Engineer: The target is ribosome-binding factor A from a gammaproteobacterium, a small protein that helps the small ribosomal subunit mature. The binder is an antibody Fv, with residues numbered straight along each chain.
Target sequence: MTNRIYKIQDLLHKEIAQLLLKDVNNPALDGFITISGVSVSKDLKNAEIFFTTLNTKKTKIEDELNKSKNFIKNELSKRVHLKRVPNLKFTYDKTSESSQRIDNIIKTFNASEKQ
Starting design, heavy then light: VH: EVQLQESGPSLVKPSQTLSLTCSVTGDSSTSGFLSWIRKFPGNKLEYMGYILYSGRTTYHPSLKSRISITRDTSKNQYYLQLNSVTTEDTATYYCASLFLEVWGAGTTVTVSS VL: DIVLTQSPATLSVTPGDSVSLSCRASQSVDDDLHWYQQKSHESPRLLIKYADELESGIPSRFSGSGSGTDFTLSINSVETEDFGMYFCQQDYGSPDTFGGGTKLEIK

The predicted pose of the binder on its target:
């Protein structure tokens, strides 16, 4: 079970990242979009695709990615040899914002110690 | 379009390290992934392990203390190392795509004094 | 480890016969069971993926069925080119495992 899921998650991560870089031409997807993770359901029917972006309008980017999900799924079916390409859902990865907050706390703490 | 080819020594002495190279040619959406499989005398197949695009590896539990799978992405080459070999490691070694759809030709390795 | 038991170990037939090869898993592997053919001096060749999906380029006389623990590879009207070894493989559980193989030989 874990080997199959690990293999599929890593494959989807690679292929979706490449498709977004090379084959998706949507001017509404402005800014760097990085795939930060892929989570595939146990039954392999659904995949949640986590992303980060430099664009400040995260919700707009998320909406535009989800409007493109069927196109991306169709392109995946041409490139991968899975029983069924899972349904895609794009979700903004709030971990990068959480990591930034933690980093800022550390910087503030270190500055206080120097005082 | 995608071709895989194993290379390495055909004879290795017991206690030495077996080192094999898989060279991959042609474009493939599965580039960055590779599996290693071996076939023993008597037609028994063993899935040895794999490397993912991320670089993460997974090994057969019986081999995990002795095996290493690595790659050089600039050369599109993948490597298998198997330490401390015995005659029981005599087999034909194959590299294959992640889901075993495309296989190399195989290379026979004999471990003998 | 998930053990795949193939039977029979050897199957002797005349070209034109129809045959079934069995693969039984020690626990459920859902439909993550794949079939390979290996002829003498050749590399394994994928025939059937996910229990019943024929791989592109494989003749339609090959078919697969089953789910869970009991799987069958069927060859309708065996051709002379079909003689060789047949293996099942699962990638449901870790580690991936192969069956012991069935040798299809001419009677």
């Amino acid at each position: 079970m874990t080997n199959r899921i690990y293999k599929i998650q890593d494959l989807l991560h690679k292929e979706i990242a490449q498709l977004l870089l090379k084959d998706v031409n949507n001017p509404a997807l402005d800014g760097f979009i990085t795939i930060s993770g892929v989570s595939v359901s146990k039954d392999l029917k659904n995949a949640e695709i986590f992303f980060t972006t430099l664009n400040t309008k995260k919700t707009k980017i998320e909406d535009e990615l989800n409007k493109s999900k069927n196109f991306i799924k169709n392109e995946l079916s041409k490139r991968v040899h899975l029983k069924r390409v899972p349904n895609l859902k794009f979700t903004y990865d709030k971990t990068s914002e959480s990591s930034q907050r933690i980093d800022n706390i550390i910087k503030t703490f270190n500055a206080s110690e120097k005082q | 379009e995608v071709q895989l080819q194993e290379s390495g020594p055909s004879l290795v002495k017991p206690s030495q390290t077996l080192s094999l190279t898989c060279s991959v040619t042609g474009d493939s959406s599965t580039s960055g992934f590779l599996s290693w499989i071996r076939k023993f005398p008597g037609n028994k197949l063993e899935y040895m392990g794999y490397i993912l695009y991320s670089g993460r590896t997974t090994y057969h539990p019986s081999l995990k203390s002795r095996i290493s799978i690595t790659r050089d992405t600039s050369k599109n080459q993948y490597y298998l190392q198997l330490n401390s070999v015995t005659t029981e490691d005599t087999a034909t070694y194959y590299c294959a795509s992640l889901f075993l759809e495309v296989w190399g030709a195989g290379t026979t390795v004999t471990v003998s004094s | 480890d998930i053990v795949l038991t193939q039977s029979p170990a050897t199957l002797s037939v005349t070209p034109g016969d129809s045959v079934s090869l069995s693969c039984r898993a020690s626990q459920s592997v859902d439909d993550d069971l794949h079939w390979y053919q290996q002829k003498s001096h050749e590399s394994p060749r994928l025939l059937i993926k996910y229990a019943d999906e024929l791989e592109s380029g494989i003749p339609s006389r090959f078919s697969g069925s089953g789910s869970g623990t009991d799987f069958t590879l069927s060859i309708n009207s065996v051709e002379t080119e079909d003689f060789g070894m047949y293996f099942c493989q699962q990638d449901y559980g870790s580690p991936d495992t192969f069956g012991g193989g069935t040798k299809l030989e001419i009677k």
How does the starting design sit?

Analyst: Every pose and ranking here is computed by structure prediction; nothing has been measured. In the model, the heavy chain covers the target's first helix. Its Phe33 lies over target Asp10, Leu11 and Lys14, Tyr50 reaches Asn3 and Lys7, and Phe99 rests on Lys7 and Leu82. The light chain brings acids to a basic patch: Asp32 pairs with target Arg4, Asp96 with Lys7 and Asp31 with Lys83.

Engineer: Round 1 is heavy F33G, in CDR-H1. What does it do?

Analyst: Computed binding goes down, and the incumbent stays. Phe33 covers target Asp10, Leu11 and Lys14, while Gly33 holds no steady contact. Heavy Leu98 gains a backbone hydrogen bond to target Lys7, apparently too little to compensate. The likely reason is that glycine has no side chain to cover greasy Leu11.

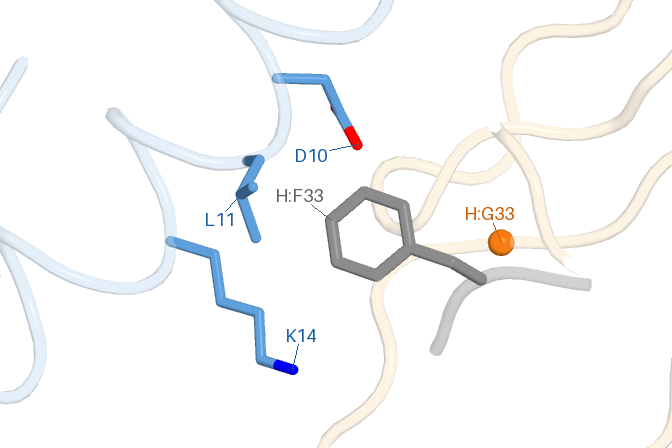
Heavy F33G, old side chain gray and new one orange, with target Asp10, Leu11 and Lys14 in blue. Only one of the repeated predictions is pictured each time, with dashes for its possible hydrogen bonds; some don't hold up in repeat predictions, and the text doesn't count them.

Engineer: Round 2 moves to the light chain: E53Y in CDR-L2, on the same incumbent.

Analyst: Computed binding holds level, so the swap isn't carried forward. Glu53 only grazes target Lys83, and Tyr53 makes no steady contact. With so little touching before or after, there is probably little to win or lose here.

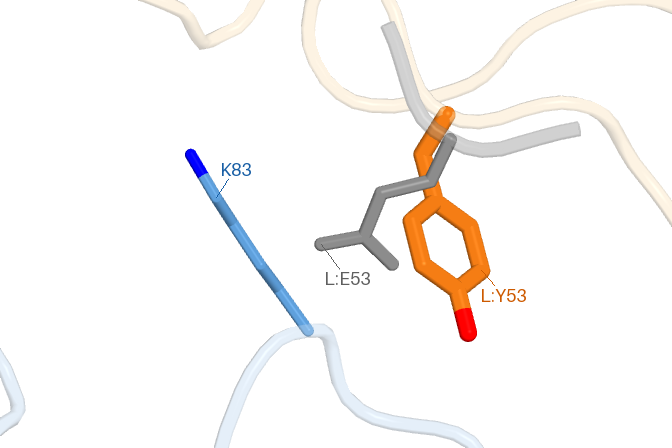
Light E53Y beside target Lys83.

Engineer: Round 3 is light D31W, in CDR-L1. Does that matter?

Analyst: Hardly: computed binding stays about where it was, and the incumbent remains. Asp31 has a salt bridge with target Lys83, and Trp31 merely brushes that lysine. Losing the charge pair without a visible penalty suggests it adds little in this pose.

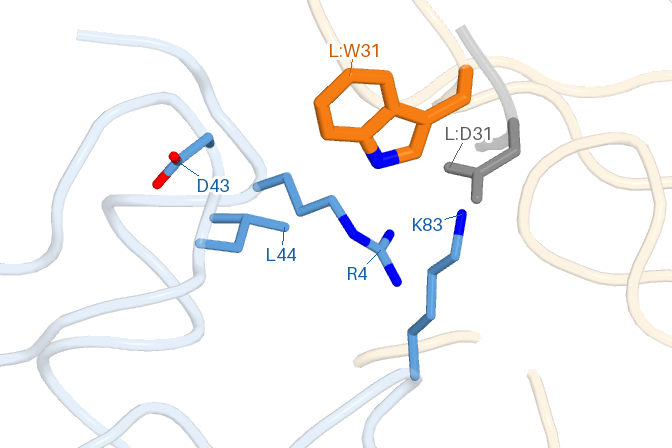
Light D31W with target Arg4, Asp43, Leu44 and Lys83.

Engineer: Round 4 joins four swaps: heavy Y50W + F99Y + E101D and light D96V.

Analyst: Down goes computed binding, and the incumbent is kept. Trp50 still packs on target Asn3 and Lys7 and adds Tyr6, but loses the hydrogen bond to Asn3. Tyr99 trades Lys7 and Leu82 for Leu11. Asp101 loses a marginal touch on His81. Val96 gives up the salt bridge to Lys7, which an uncharged side chain cannot make. That loss is a plausible contributor, but the four swaps aren't separated.

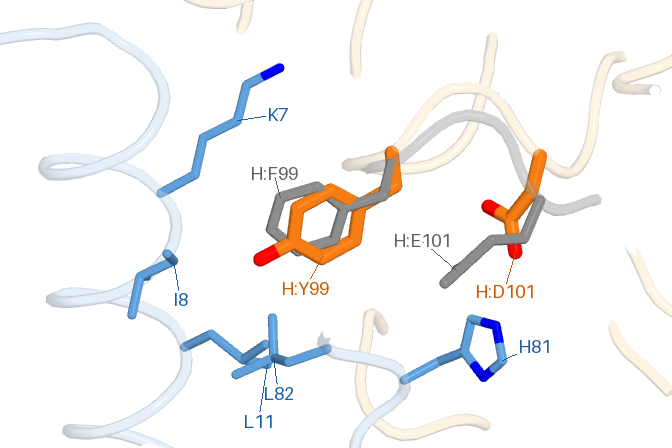
Heavy F99Y and E101D with target Lys7, Ile8, Leu11, His81 and Leu82.

Engineer: Round 5 is heavy S29I + T30F + F33G with light E53Y.

Analyst: The incumbent survives again, as computed binding goes down. Ser29 loses its backbone hydrogen bond to target Lys14 and its side-chain bond to the backbone of Arg79; Ile29 finds no steady contact. Neither does Phe30, and Gly33 only grazes Asp10. Heavy Phe99 gains Leu11 and light Asp52 gains a salt bridge to Lys83. F33G alone already lowers the prediction, so it may contribute, but S29I and T30F are untested singly.

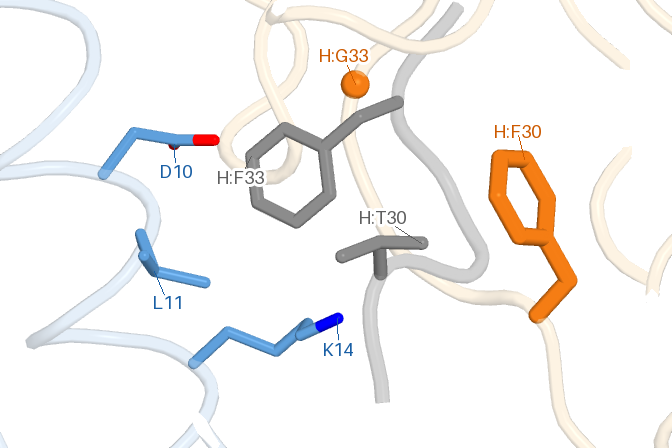
Heavy F33G and T30F with target Asp10, Leu11 and Lys14.

Engineer: Round 6 is a single swap in CDR-H2, heavy L52F.

Analyst: That sends computed binding down, so Leu52 stays. Leu52 packs on target Lys7 and Asp10; Phe52 keeps Asp10 but exchanges Lys7 for Tyr6. Around it, Tyr50 lets go of Asn3 and Ser54 loses its backbone hydrogen bond to Asp10, though Phe99 gains Leu11. The bulkier ring may be disturbing its neighbours.

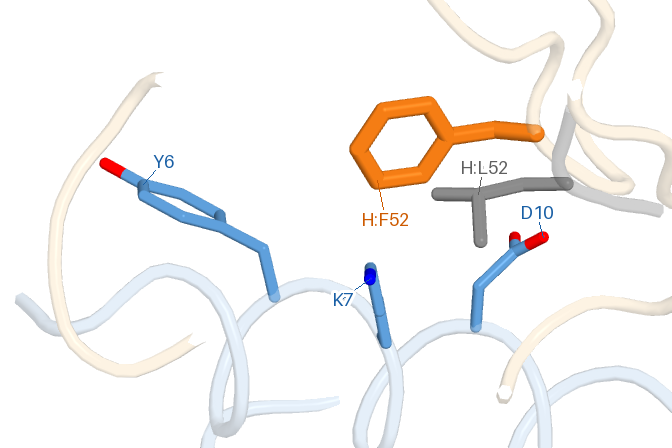
Heavy L52F with target Tyr6, Lys7 and Asp10.

Engineer: Round 7 is heavy S31N + F33E + L52T with light S94D.

Analyst: Computed binding goes down a long way, and the incumbent stands. The prediction gives no trustworthy placement, so there are no new contacts to read. In the incumbent, Ser31 has a backbone hydrogen bond to target Lys14, Phe33 and Leu52 pack on the helix, and light Ser94 scarcely reaches Asn3. Putting a charge where Phe33 covers Leu11 is a reasonable suspect, not a proven one.

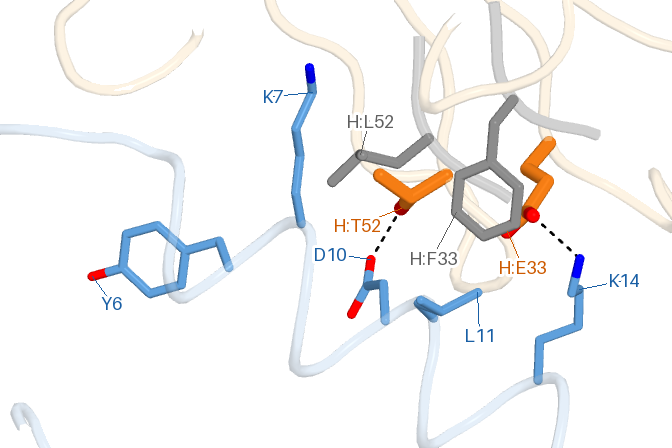
Heavy F33E and L52T with target Tyr6, Lys7, Asp10, Leu11 and Lys14.

Engineer: Round 8 is heavy L52T + S54L with light Y50Q + S94D.

Analyst: Up goes computed binding, and all four swaps enter the new incumbent. Light Gln50 keeps Tyr50's packing on target Arg4 and Lys83 and adds a backbone hydrogen bond to Lys83. Heavy Arg56 gains a salt bridge with Asp10, and Ser29 now packs on Glu15 and Val80. There are losses too: Thr52 only grazes Asp10, Leu54 drops both of Ser54's bonds to it, and heavy Tyr50 leaves Asn3. Light Asp94 touches Asn3 as faintly as Ser94 did. The contacts don't show which swap helps. L52T and S94D were also in round 7, so they don't doom a design by themselves.

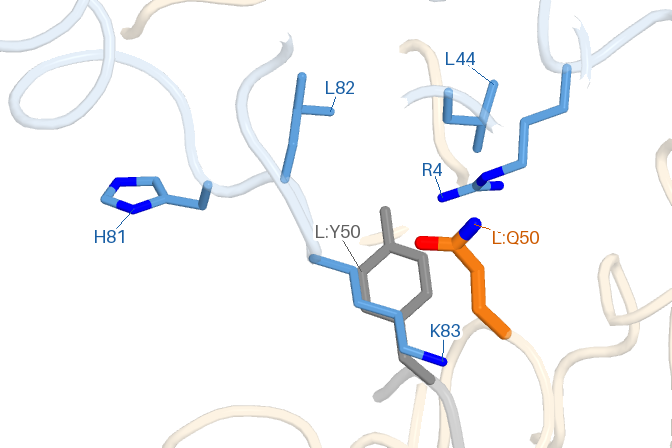
Light Y50Q with target Arg4, Leu44, His81, Leu82 and Lys83.

Engineer: On that new incumbent, round 9 is heavy S29I + S31Y + R56E with light Q50Y.

Analyst: This one loses heavily in computed binding, so nothing is carried forward. Ile29 and Tyr31 keep their backbone hydrogen bonds to target Lys14, and Ile29 packs on Arg79, Val80 and His81. But Arg56 had a salt bridge with Asp10, and Glu56 puts like charge there instead. Light Tyr50 lacks Gln50's backbone bond to Lys83, and heavy Phe99 loses Leu11 and Leu82. Repulsion at Asp10 probably hurts, though its share is unknown.

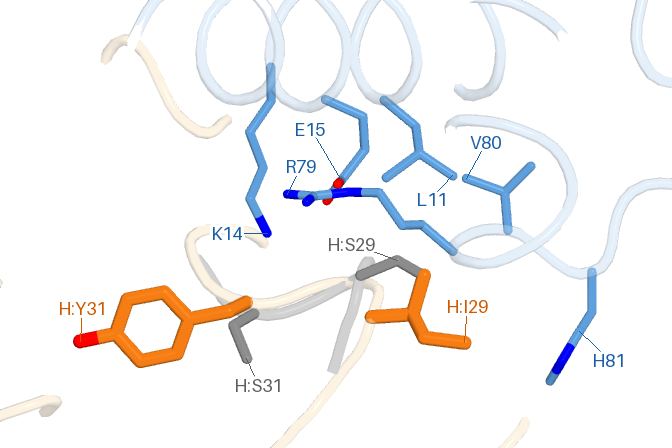
Heavy S29I and S31Y with target Leu11, Lys14, Glu15, Arg79, Val80 and His81.

Engineer: Round 10 is heavy S29T + F33G + R56N with light E53Y.

Analyst: Computed binding goes up, and this becomes the incumbent. Thr29 keeps the backbone hydrogen bond to target Lys14 but drops Ser29's other contacts. Gly33 abandons Asp10 and Leu11. Asn56 swaps the salt bridge with Asp10 for a hydrogen bond to Tyr6, and light Tyr53 packs on Leu82 as well as Lys83. Heavy Thr52 now packs on Tyr6 and Asp10 and hydrogen-bonds to Asp10. One inference is that Thr52's new contacts offset the loss of Phe33, but the group hides which swap matters.

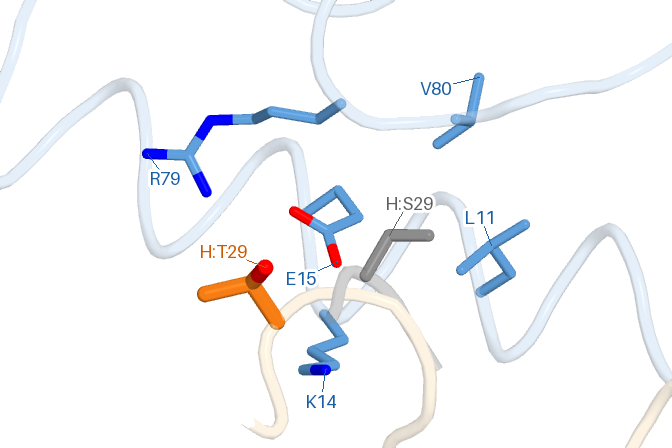
Heavy S29T with target Leu11, Lys14, Glu15, Arg79 and Val80.

Engineer: Round 11, built on that: heavy T30I + G32E with light Y53R + D94E.

Analyst: A large drop in computed binding, and the incumbent holds. Ile30 packs on target His81 and Glu32 on Lys14, where Thr30 and Gly32 made only faint contact. On the light chain, Arg53 still packs on Lys83 but sets like charge beside it, while Tyr53 was neutral. Asp31's salt bridge and Gln50's backbone bond to Lys83 both vanish. Glu94 is as marginal as Asp94. Repulsion at Lys83 is the likeliest culprit, without being isolated.

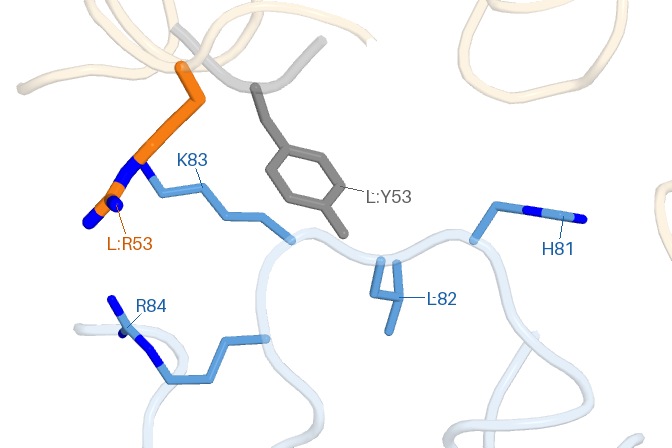
Light Y53R with target His81, Leu82, Lys83 and Arg84.

Engineer: Round 12 is heavy L54Y with light D31G + Y92K + D94S.

Analyst: No real movement in computed binding, so the incumbent stays. Tyr54 keeps Leu54's backbone hydrogen bond to target Asp10 and its packing on His13, and adds Lys14. Gly31 loses the salt bridge to Lys83. Lys92 still packs on Thr2 but loses Tyr92's backbone bond with Asn3, and Ser94 barely reaches Asn3, like Asp94. Heavy Tyr50 regains Asn3 but leaves Tyr6. Gains and losses may simply cancel.

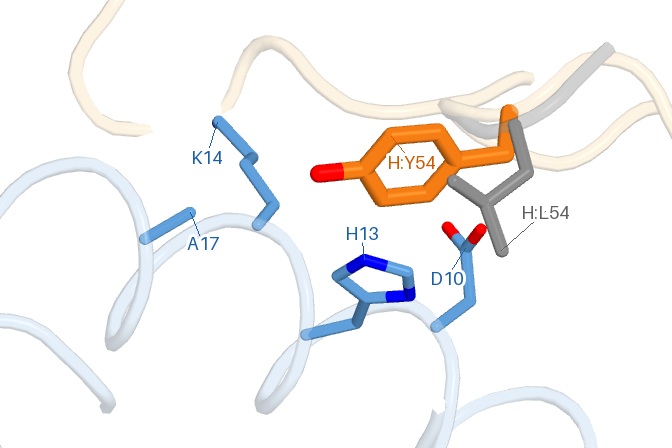
Heavy L54Y with target Asp10, His13, Lys14 and Ala17.

Engineer: Round 13 tests heavy Y50W alone.

Analyst: It leaves computed binding about level, and Tyr50 remains. Tyr50 packs on target Tyr6 and Lys7; Trp50 does the same and adds Asn3. Meanwhile Thr52 loses its hydrogen bond to Asp10, and light Asp94 gains one to Asn3. Both side chains are large aromatics, which may be why they're interchangeable here.

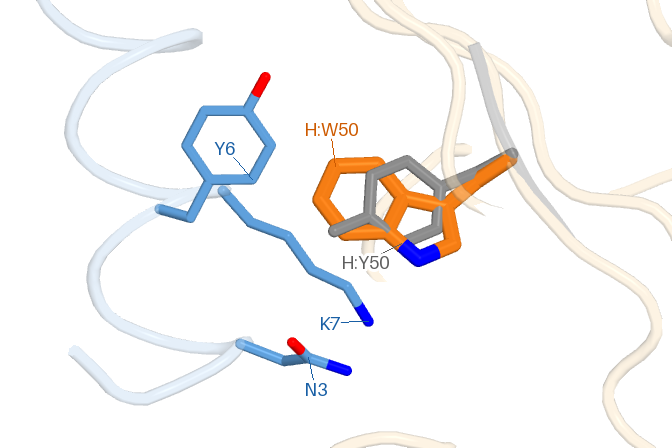
Heavy Y50W with target Asn3, Tyr6 and Lys7.

Engineer: Round 14 is heavy F99K, in CDR-H3.

Analyst: Computed binding falls sharply, and the incumbent keeps Phe99. That ring packs on target Arg4, Lys7, Ile8 and Leu11. With Lys99 the model can't settle on a pose. A positive charge facing Arg4 and Lys7 is a likely cause.

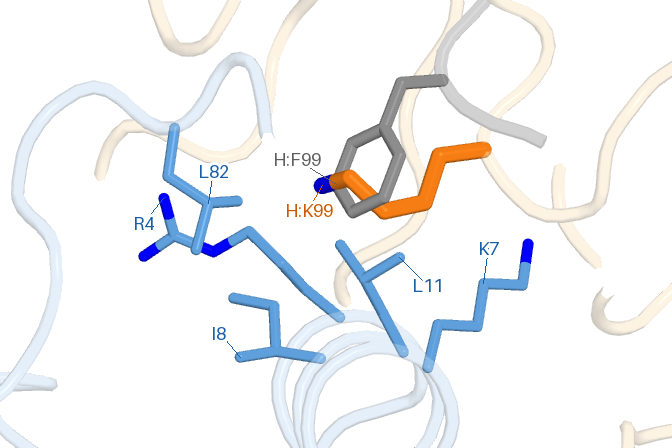
Heavy F99K with target Arg4, Lys7, Ile8, Leu11 and Leu82.

Engineer: Round 15 is heavy Y53R + F99Y with light D32N + D96Y.

Analyst: Another steep fall in computed binding; the incumbent is unchanged. Again no reliable pose emerges. What is at stake is clear from the incumbent: Tyr53 packs on target Lys14 and has a backbone hydrogen bond to Asp10, Phe99 packs on the helix, Asp32 packs on Arg4, and Asp96 bonds to Asn3 and pairs with Lys7. Removing two acids from a basic patch while adding an arginine probably hurts, but no single swap can be blamed.

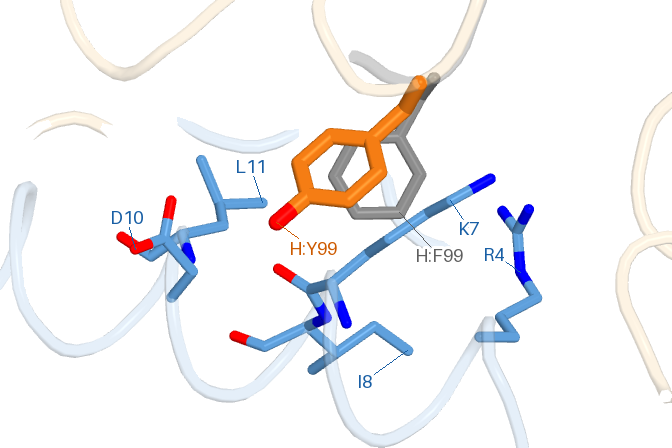
Heavy F99Y, the variant laid onto the earlier design's pose, with target Arg4, Lys7, Ile8, Asp10 and Leu11.

Engineer: Round 16 is heavy F99L.

Analyst: With this swap, computed binding goes up, and Leu99 joins the incumbent. Leu99 packs only on target Lys7, where Phe99 also covered Arg4, Ile8 and Leu11. Nearby, Tyr50 gains a hydrogen bond to Asn3, Tyr53 packs on His13 and Leu98 on Asp10. Thr52's bond to Asp10, Asn56's to Tyr6 and light Asp91's salt bridge to Lys7 are lost. A smaller greasy side chain may let its neighbours settle better, but the contacts don't fully explain the gain.

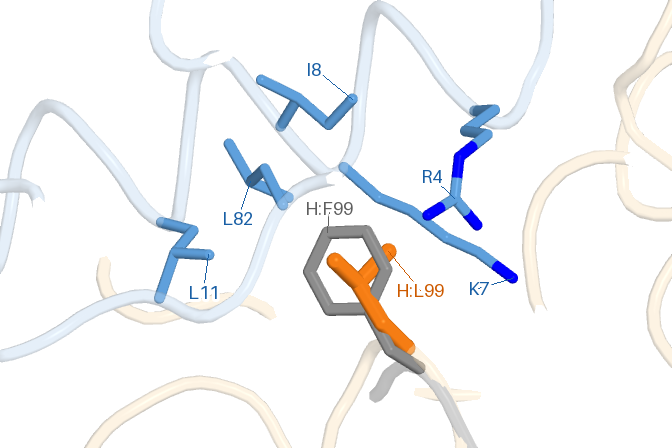
Heavy F99L with target Arg4, Lys7, Ile8, Leu11 and Leu82.

Engineer: Which design stands at the end, and how does it compare with the start?

Analyst: The round 16 incumbent is the overall best, with computed binding far above the starting design's.
Final design, heavy then light: VH: EVQLQESGPSLVKPSQTLSLTCSVTGDSTTSGGLSWIRKFPGNKLEYMGYITYLGNTTYHPSLKSRISITRDTSKNQYYLQLNSVTTEDTATYYCASLLLEVWGAGTTVTVSS VL: DIVLTQSPATLSVTPGDSVSLSCRASQSVDDDLHWYQQKSHESPRLLIKQADYLESGIPSRFSGSGSGTDFTLSINSVETEDFGMYFCQQDYGDPDTFGGGTKLEIK

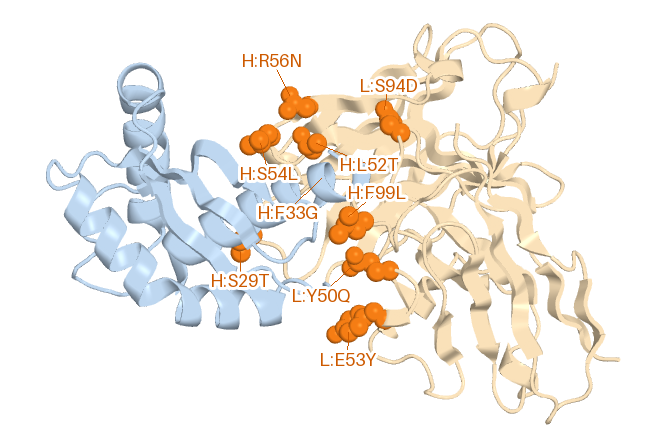
The whole final complex, target pale blue and binder pale orange, with the side chains that differ from the start as orange spheres.

Engineer: So what does this target want from a binder?

Analyst: The predictions favor a heavy chain that lies along the first helix without adding positive charge. At heavy 99 they favor compact, greasy Leu over Phe; Lys fails alone, and Tyr appears only in losing groups. Heavy 50 wants a large aromatic, Tyr or Trp. At heavy 52, Phe hurts, while Thr is part of the best design despite also appearing in one failed group. Heavy Tyr53 and Leu54 hold target Asp10 through their backbones, and Tyr also seems tolerable at 54.

Engineer: And the light chain?

Analyst: It wants acids facing the basic patch. In the final model Asp96 pairs with target Lys7, Asp91 with Arg4, and Asp52 with Lys83. Both groups that remove Asp96 lose, though neither isolates it. Asp31 looks dispensable: Trp there is neutral, as is a group containing Gly. Gln50 and Tyr53 suit the area around Lys83.

Engineer: What should be avoided?

Analyst: Like charge against like: Lys at heavy 99, and probably Arg at light 53 near Lys83 or Glu at heavy 56 near Asp10, though those two were only tried in groups. Heavy 33 depends on context: Gly hurts in the starting design yet sits in the best one, so a verdict at one position may need retesting once its neighbours change.